Binder design against a single-stranded DNA-binding protein

The target is a single-stranded DNA-binding protein from Acetobacteraceae.

Target sequence: MNMSSVHVIVGHVGQDAEIVELGNGRKKATISVADTNTWPGEGGQWNEHTTWHKVVTFQKGLVEKLEKAGGKGRLVLINGRLQCRTYEKEGRTIQVWETIVENGGELRFLDSAKS

Starting binder sequence: GEFRRIFEALVELFLRRLRGNPRLAEQARALGRRFRRRASEDPDGEREEYRLIKMFLRESQALLQEAAAERAAQ

Co-folded model of the target and the binder:
């Protein structure tokens, strides 16, 4: 039995995309996306919490888009697959959650192009 | 403006992801109509617009999770 995971994020890119060469001409682009939620608090104040998503793509067209645009501060819509990787570091098991934008997914800037 | 652009992009995405489940797709359409109405009535400032977007996103994503659970149970 296979269950599909679908992860949709709307948020702002934290830093320009990190581009890593993988050999044989392939590249990996990584961005961080701030997913900020707010709600009213007691006394009329606003509370907020930001979740930082690590978003990764290997698709050539999207990597090129991120190379050109950089991304920092841009409003983005992400549709991808949520994935957890684990690895050992100094005797500890580390979990890394990533949203992978692959075939069938989407990474789209929603703010206007700079004018 | 920007709220409308984000909102319509999300509606398009959720309907695309739900096209194999007509019942849940109709629920997403209904949800979209409800939030569109809320936004047109009295959105106050950018913070309220983003709050409405996140509420719509959260409710719509629940429909995706329901669709996934139905597929797994079949």
């Amino acid at each position: 039995m296979n269950m599909s995971s679908v992860h949709v994020i709307v948020g702002h890119v934290g830093q320009d995309a990190e581009i890593v060469e993988l050999g044989n001409g392939r590249k990996k682009a990584t961005i961080s996306v701030a997913d900020t939620n707010t709600w009213p608090g007691e006394g009329g104040q606003w509370n907020e919490h930001t979740t930082w998503h690590k978003v990764v793509t290997f698709q050539k067209g999207l990597v090129e888009k991120l190379e050109k645009a950089g991304g920092k501060g841009r409003l983005v819509l992400i549709n991808g697959r949520l994935q957890c990787r684990t690895y050992e570091k100094e005797g500890r098991t580390i979990q890394v959650w990533e949203t992978i934008v692959e075939n069938g997914g989407e990474l789209r800037f929603l703010d206007s192009a700079k004018s | 403006g920007e709220f409308r652009r984000i909102f319509e992009a999300l509606v398009e995405l959720f309907l695309r992801r739900l096209r194999g489940n007509p019942r849940l797709a109709e629920q997403a359409r209904a949800l979209g109509r409800r939030f569109r109405r809320r936004a047109s009535e009295d959105p106050d400032g950018e913070r309220e617009e983003y709050r409405l977007i996140k509420m719509f996103l959260r409710e719509s994503q629940a429909l995706l999770q329901e669709a996934a659970a139905e597929r797994a149970a079949q």

All structures and outcomes here are a model's predictions, not laboratory results.

1. Problem: Are R47N and Q65A together likely to hurt the interaction with the target? Solution: Yes, they likely hurt it badly. Both sit in binder helix 3, where Arg47 rests against target Trp46 and Gln65 grazes target Val6. The shorter side chains may give up that support, but the model cannot place this variant reliably, so neither edit can be singled out. The starting binder remains the best design so far.

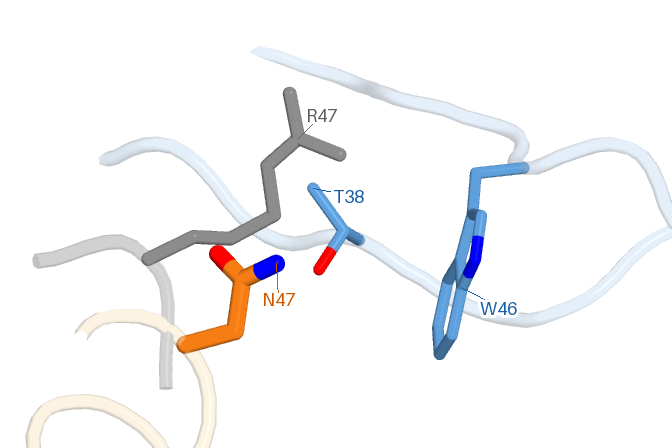
R47N near target Thr38 and Trp46, with the old side chain gray, the new one orange and target residues blue. Throughout, dashed lines are the polar contacts of just the one model drawn; only those that persist from model to model count as bonds in the text.

2. Problem: Does the variant with F14L and R47N weaken or strengthen association with the target? Solution: It is predicted to do neither. In binder helix 1, Leu14 loses the contact Phe14 made with target Val8. Binder Asn47 lies against target Thr38 and Trp46 and makes a backbone hydrogen bond with Thr38, while binder Arg17 and Gln65 gain polar contacts. Gains may offset losses, and R47N evidently does not always disrupt the modelled complex. Neither edit is kept.

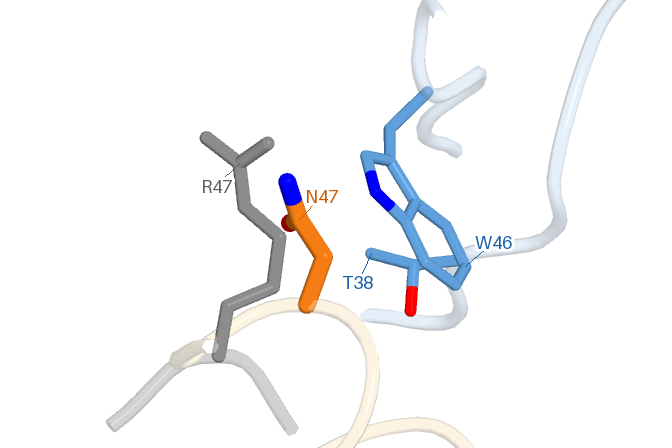
R47N beside target Thr38 and Trp46.

3. Problem: Do L10S and L57M make this a better binder? Solution: No, a worse one by prediction. Binder Leu10, in helix 1, covers target Val10, whereas serine only brushes Val10 and Leu77. In helix 3, Met57 extends the leucine's contact with target Val8 to Ile9 and Val10. A small polar serine is poor cover for a hydrophobic patch, which may outweigh methionine's longer reach. Both edits are dropped.

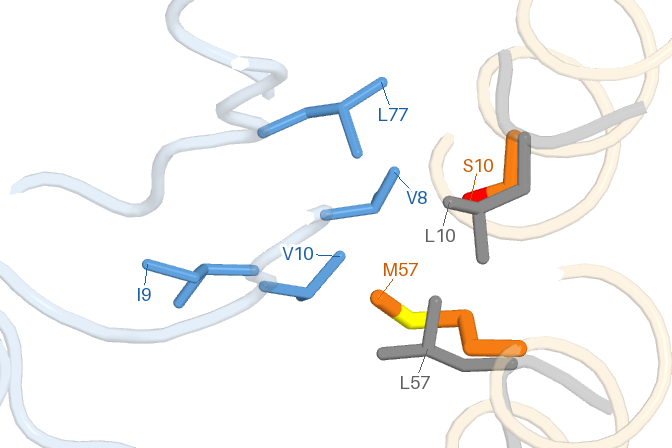
L57M and L10S with target Val8, Ile9, Val10 and Leu77.

4. Problem: If the binder carried E2L and L13Q, would its binding get stronger? Solution: No, it is predicted to weaken sharply. In binder helix 1, Glu2 touches target Leu75, and Leu13 nestles among target Val8, Leu77 and Asn79. Placing glutamine's polar amide in that largely hydrophobic site is a plausible cost, but the variant has no dependable modelled position and E2L could contribute. The starting binder stands.

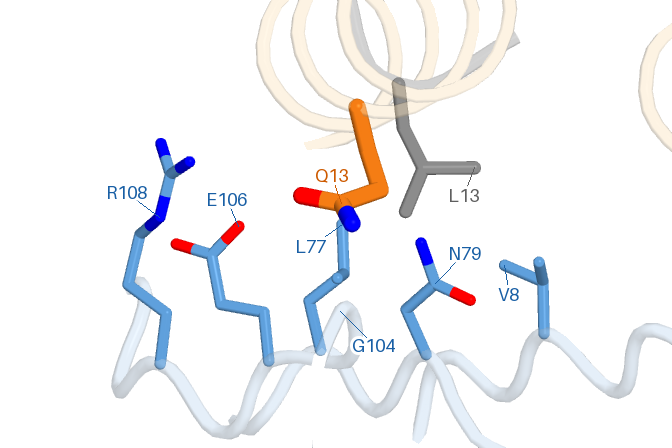
L13Q with target Val8, Leu77, Asn79, Gly104, Glu106 and Arg108.

5. Problem: Do E2D and L10F sacrifice binding strength? Solution: Yes, much of the predicted strength is sacrificed. Aspartate shortens the binder side chain that meets target Leu75, and phenylalanine puts a rigid ring where binder Leu10 meets target Val10. Since serine also accompanied a decline, position 10 may need leucine's shape as well as its hydrophobicity. With no trustworthy complex to inspect, that remains a guess, and the pair is discarded.

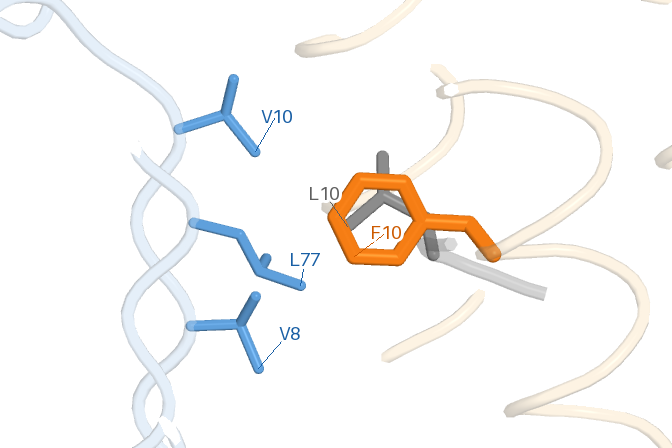
L10F facing target Val8, Val10 and Leu77.

6. Problem: Following L13V and L57R, how does the binder compare with the best design so far? Solution: It is predicted to bind better. Binder Val13 keeps the leucine's contacts with target Val8, Leu77 and Asn79. Binder Arg57 replaces hydrophobic contact with target Val8 by a hydrogen bond to its backbone. Binder Leu10 now reaches target Leu77, although binder Glu2 leaves target Leu75 and binder Arg16 nears the like-charged target Arg108. Valine may let helix 1 settle differently while arginine fastens helix 3 to a strand. The edits share the credit, and both are carried forward.

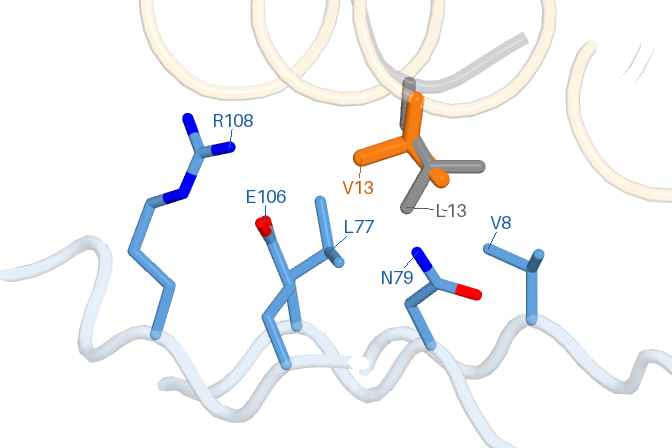
L13V with target Val8, Leu77, Asn79, Glu106 and Arg108.

7. Problem: Are V13A and F14L likely to hurt the interaction? Solution: Yes, they likely hurt it severely. Binder Val13 and Phe14 both press on target Val8, and Val13 also meets target Leu77 and Asn79. Shrinking both probably leaves too little side chain to cover this patch, though the model finds no convincing arrangement. F14L was tolerated in variant 2, which casts suspicion on alanine or on the combination. Variant 6 remains the best design so far.

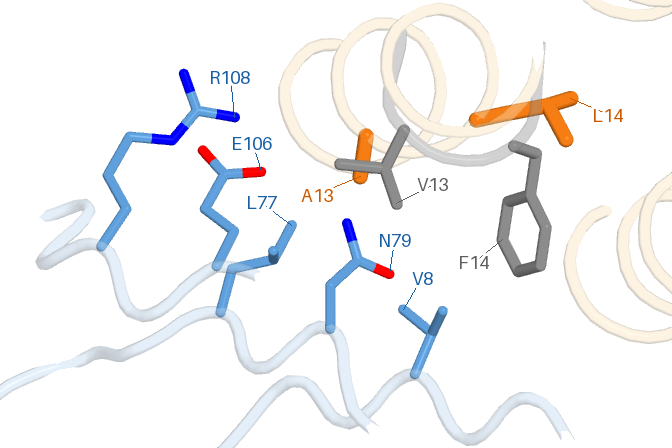
V13A and F14L with target Val8, Leu77, Asn79, Glu106 and Arg108.

8. Problem: Does the E59R variant weaken or strengthen association with the target? Solution: It weakens the predicted association. Position 59, in binder helix 3, makes no lasting target contact with either side chain, yet binder Lys54 loses its hydrogen bond to the backbone of target Thr36. The charge reversal may disturb the helix indirectly, but the contacts do not show how. Glutamate stays.

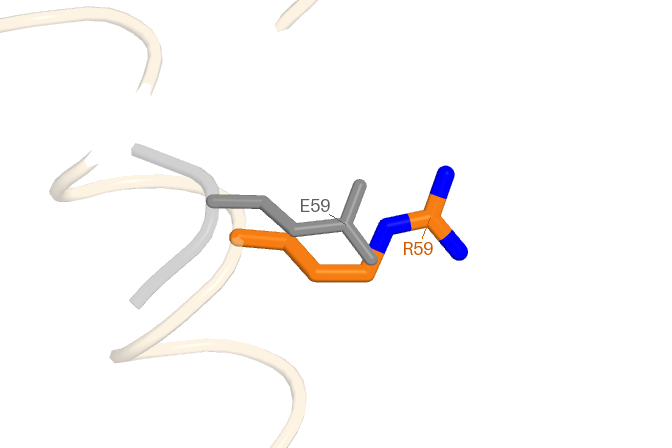
E59R, with no target residue near enough to draw.

9. Problem: Do R47W and Q61S make this a better binder? Solution: No, the prediction is for a far worse one. In binder helix 3, Arg47 leans on target Trp46, and Gln61 hydrogen-bonds to the backbone of target Val6 and Val8. Serine is probably too short to bridge those strand positions, and tryptophan may fit awkwardly. The variant's placement is too uncertain to separate these explanations, and neither edit is kept.

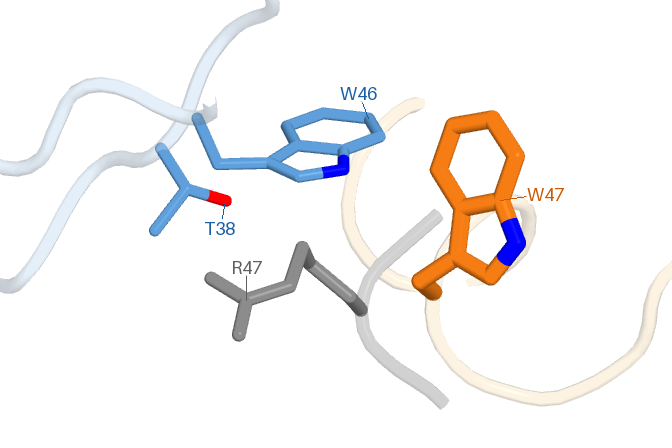
R47W beside target Thr38 and Trp46.

10. Problem: If the binder carried R17N, would its binding get stronger? Solution: Yes, it is predicted to get stronger. In binder helix 1, Asn17 retains the arginine's contact with target Val6 and hydrogen bond to target Asn79, while giving up a bond to the backbone of target Gly104. The contacts alone do not explain the gain, but a compact amide may serve this site with less flexibility to lose and no charge to accommodate. This becomes the best design so far.

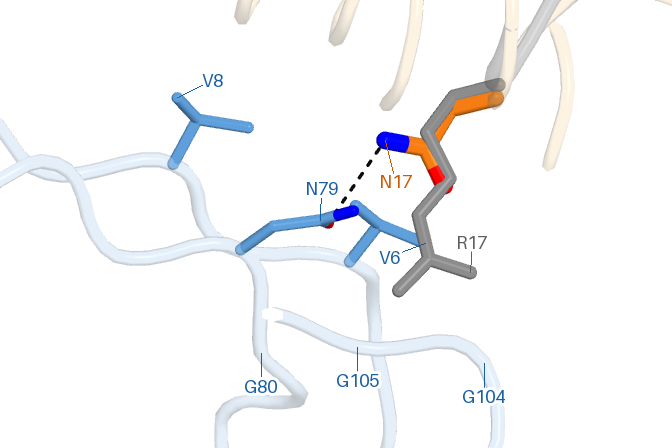
R17N with target Val6, Val8, Asn79, Gly80, Gly104 and Gly105.

11. Problem: Do A9G and N17R sacrifice binding strength? Solution: Yes, the predicted loss is large. In binder helix 1, Ala9 lightly touches target Leu77, Arg108 and Leu110, and glycine no longer reaches Leu110. Binder Arg17 regains its bond to target Gly104 and binder Arg57 forms a salt bridge with target Asp35, but binder Val13 slips off target Leu77. Restoring arginine undoes a favorable edit, and glycine probably adds to the cost by loosening the helix. Both edits are rejected.

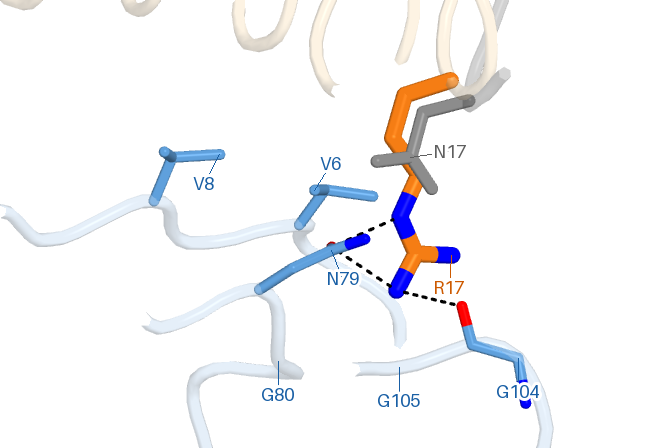
N17R with target Val6, Val8, Asn79, Gly80, Gly104 and Gly105.

12. Problem: Following A28L and Y50W, how does the binder compare with the best design so far? Solution: It binds better in the model. Binder Tyr50, in helix 3, only skims target Leu75 at this stage, whereas tryptophan's broader ring system lies against target Val10, His12 and Leu75. Position 28, in binder helix 2, stays clear of the target before and after. Fuller coverage by tryptophan is the likelier cause, though leucine could help the binder's own fold. Both edits are carried forward.

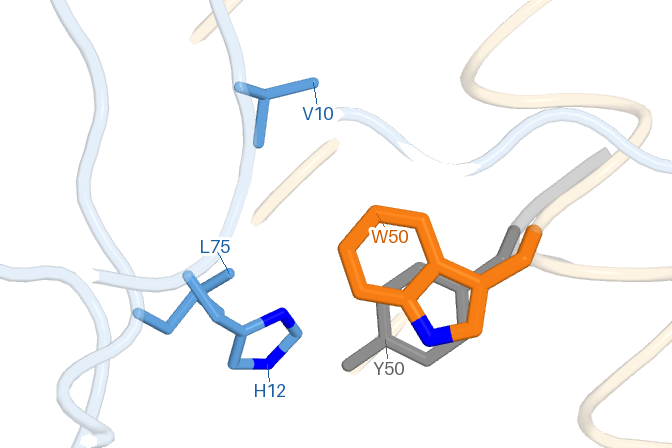
Y50W against target Val10, His12 and Leu75.

13. Problem: Are V13L and R51K likely to hurt the interaction? Solution: Yes, a steep decline is expected. Binder Leu13 still meets target Leu77 and Asn79 but loses Val8, so the larger residue covers fewer of its neighbors. In helix 3, binder Lys51 adds target Thr38 to the arginine's contact with Trp46, while binder Arg47 leaves Trp46. The result fits a preference for valine at position 13, although either edit could be responsible. Variant 12 stays in place.

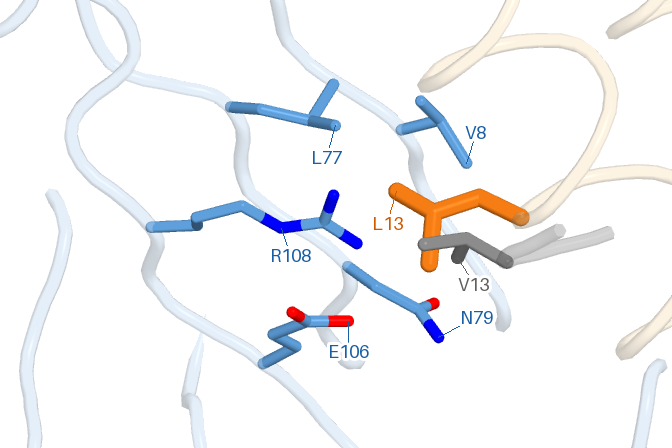
V13L with target Val8, Leu77, Asn79, Glu106 and Arg108.

14. Problem: Does the variant with I6P and I53M weaken or strengthen association with the target? Solution: It is predicted to weaken it. Binder Ile6, in helix 1, spans target Leu75 and Leu110, and proline keeps only Leu110. In helix 3, Met53 meets target Val10 more fully than isoleucine did, but binder Trp50 and Lys54 lose their packing there, and binder Gln61 leaves target His7. Proline may distort its helix and methionine may displace its neighbors, outweighing new contacts with target Thr36 and Pro40. Neither edit is adopted.

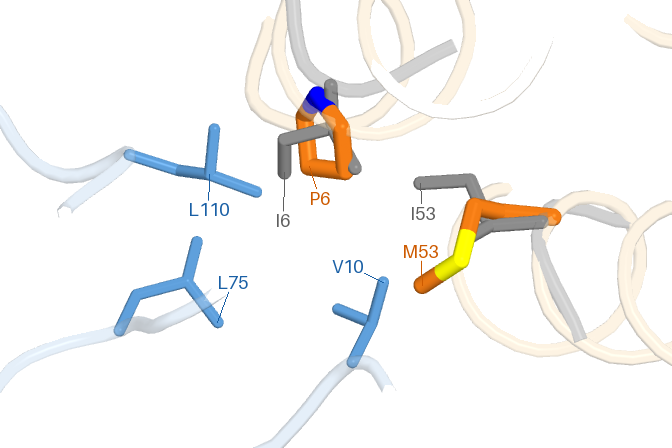
I6P and I53M with target Val10, Leu75 and Leu110.

15. Problem: Do L10E and R51L make this a better binder? Solution: No, it is modelled as much worse. Binder Leu10 sits against target Leu77, and binder Arg51 against target Trp46. Burying a carboxylate on a hydrophobic surface is costly, so glutamate is the natural suspect, in keeping with the other replacements of Leu10. No reliable complex emerges, however, and R51L cannot be cleared. Both are dropped.

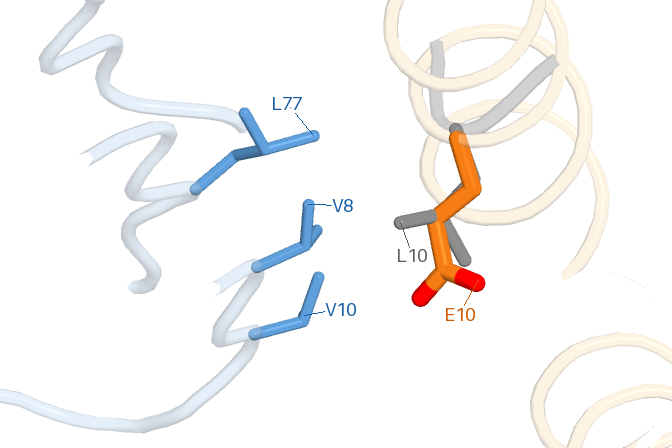
L10E facing target Val8, Val10 and Leu77.

16. Problem: If the binder carried E48K, would its binding get stronger? Solution: No, predicted binding stays about the same. Binder Glu48, in helix 3, just brushes target Trp46, and lysine makes no persistent contact. Binder Arg51 picks up a hydrogen bond to the backbone of target Thr38 without evident benefit. Position 48 seems too peripheral for its charge to matter much, and the edit is not kept.

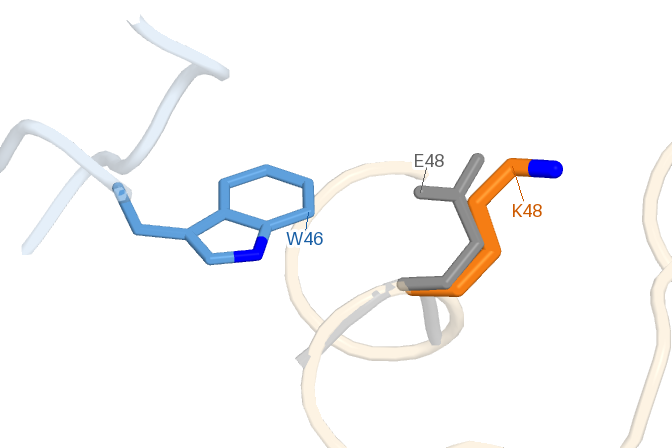
E48K near target Trp46.

17. Problem: Do D44R and R57A sacrifice binding strength? Solution: Yes, predicted strength falls. Position 44 lies in a binder loop and has no stable target contact either way. Alanine at binder position 57 removes the arginine's hydrogen bond to the backbone of target Val8 and offers nothing in exchange. That is the likelier cause, despite a new bond from binder Arg51 to target Thr38, though variant 8 warns that distant charges can matter. Both edits are discarded.

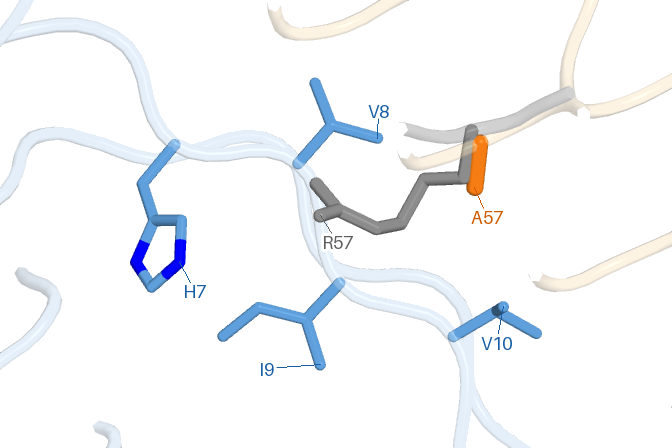
R57A with target His7, Val8, Ile9 and Val10.

18. Problem: Following R51W, how does the binder compare with the best design so far? Solution: It is predicted to bind comparably. Binder Trp51 keeps the arginine's contact with target Trp46 and spreads onto Trp39 and Pro40. Binder Arg57 gains a salt bridge with target Asp35, while binder Gln61 loses its packing against target His7. This region seems to accept an aromatic ring without rewarding the extra coverage, so arginine is retained.

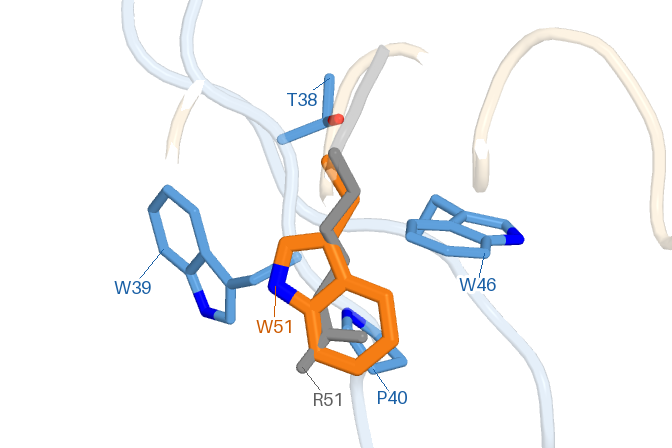
R51W with target Thr38, Trp39, Pro40 and Trp46.

19. Problem: Is Q27E likely to hurt the interaction? Solution: No, the interaction probably stays the same. Position 27 is in binder helix 2, and neither side chain has a regular partner on the target. Glutamate is close to glutamine in size, and its charge apparently has little effect here. The edit is not carried forward.

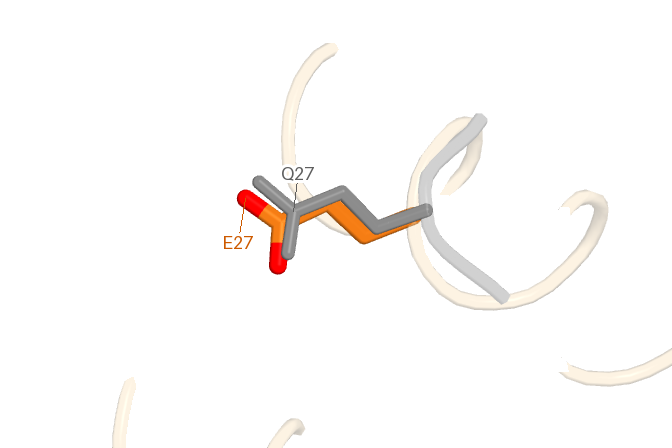
Q27E, with no target residue within drawing range.

The best design overall is variant 12, carrying L13V, R17N, A28L, Y50W and L57R. Its modelled interface is confident, and it is predicted to bind far better than the starting binder.

Final binder sequence: GEFRRIFEALVEVFLRNLRGNPRLAEQLRALGRRFRRRASEDPDGEREEWRLIKMFRRESQALLQEAAAERAAQ

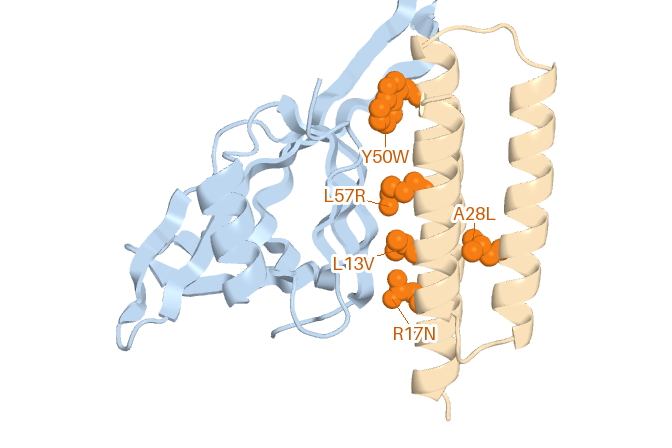
The final complex, with the target pale blue, the binder pale orange and side chains that differ from the start as orange spheres.

The predictions favor a binder that lays two helices over the target's strands and covers Val8, Val10, Leu75 and Leu77 with well-fitted hydrophobic side chains. On binder helix 1, that means Ile6, Leu10, a compact Val13 and Phe14, with a short amide at position 17 to bond with target Asn79. Binder Glu12 and Arg16 form salt bridges with target Arg108 and Glu106, though neither was varied.

On binder helix 3, the predictions favor a broad aromatic ring at position 50, over target Val10, His12 and Leu75, and long polar side chains that reach the target's backbone: Lys54, Arg57 and Gln61. Binder Lys54 also pairs with target Asp35, while binder Arg47 and Arg51 rest on target Trp46, where more contact brings no clear gain.

The predictions disfavor polar or bulky replacements for binder Leu10, departures from Val13, glycine or proline in helix 1, and short side chains at positions 57 and 61, although these lessons come from paired edits. Single edits argue against arginine at binder positions 17 and 59, the latter even though it lies outside the interface.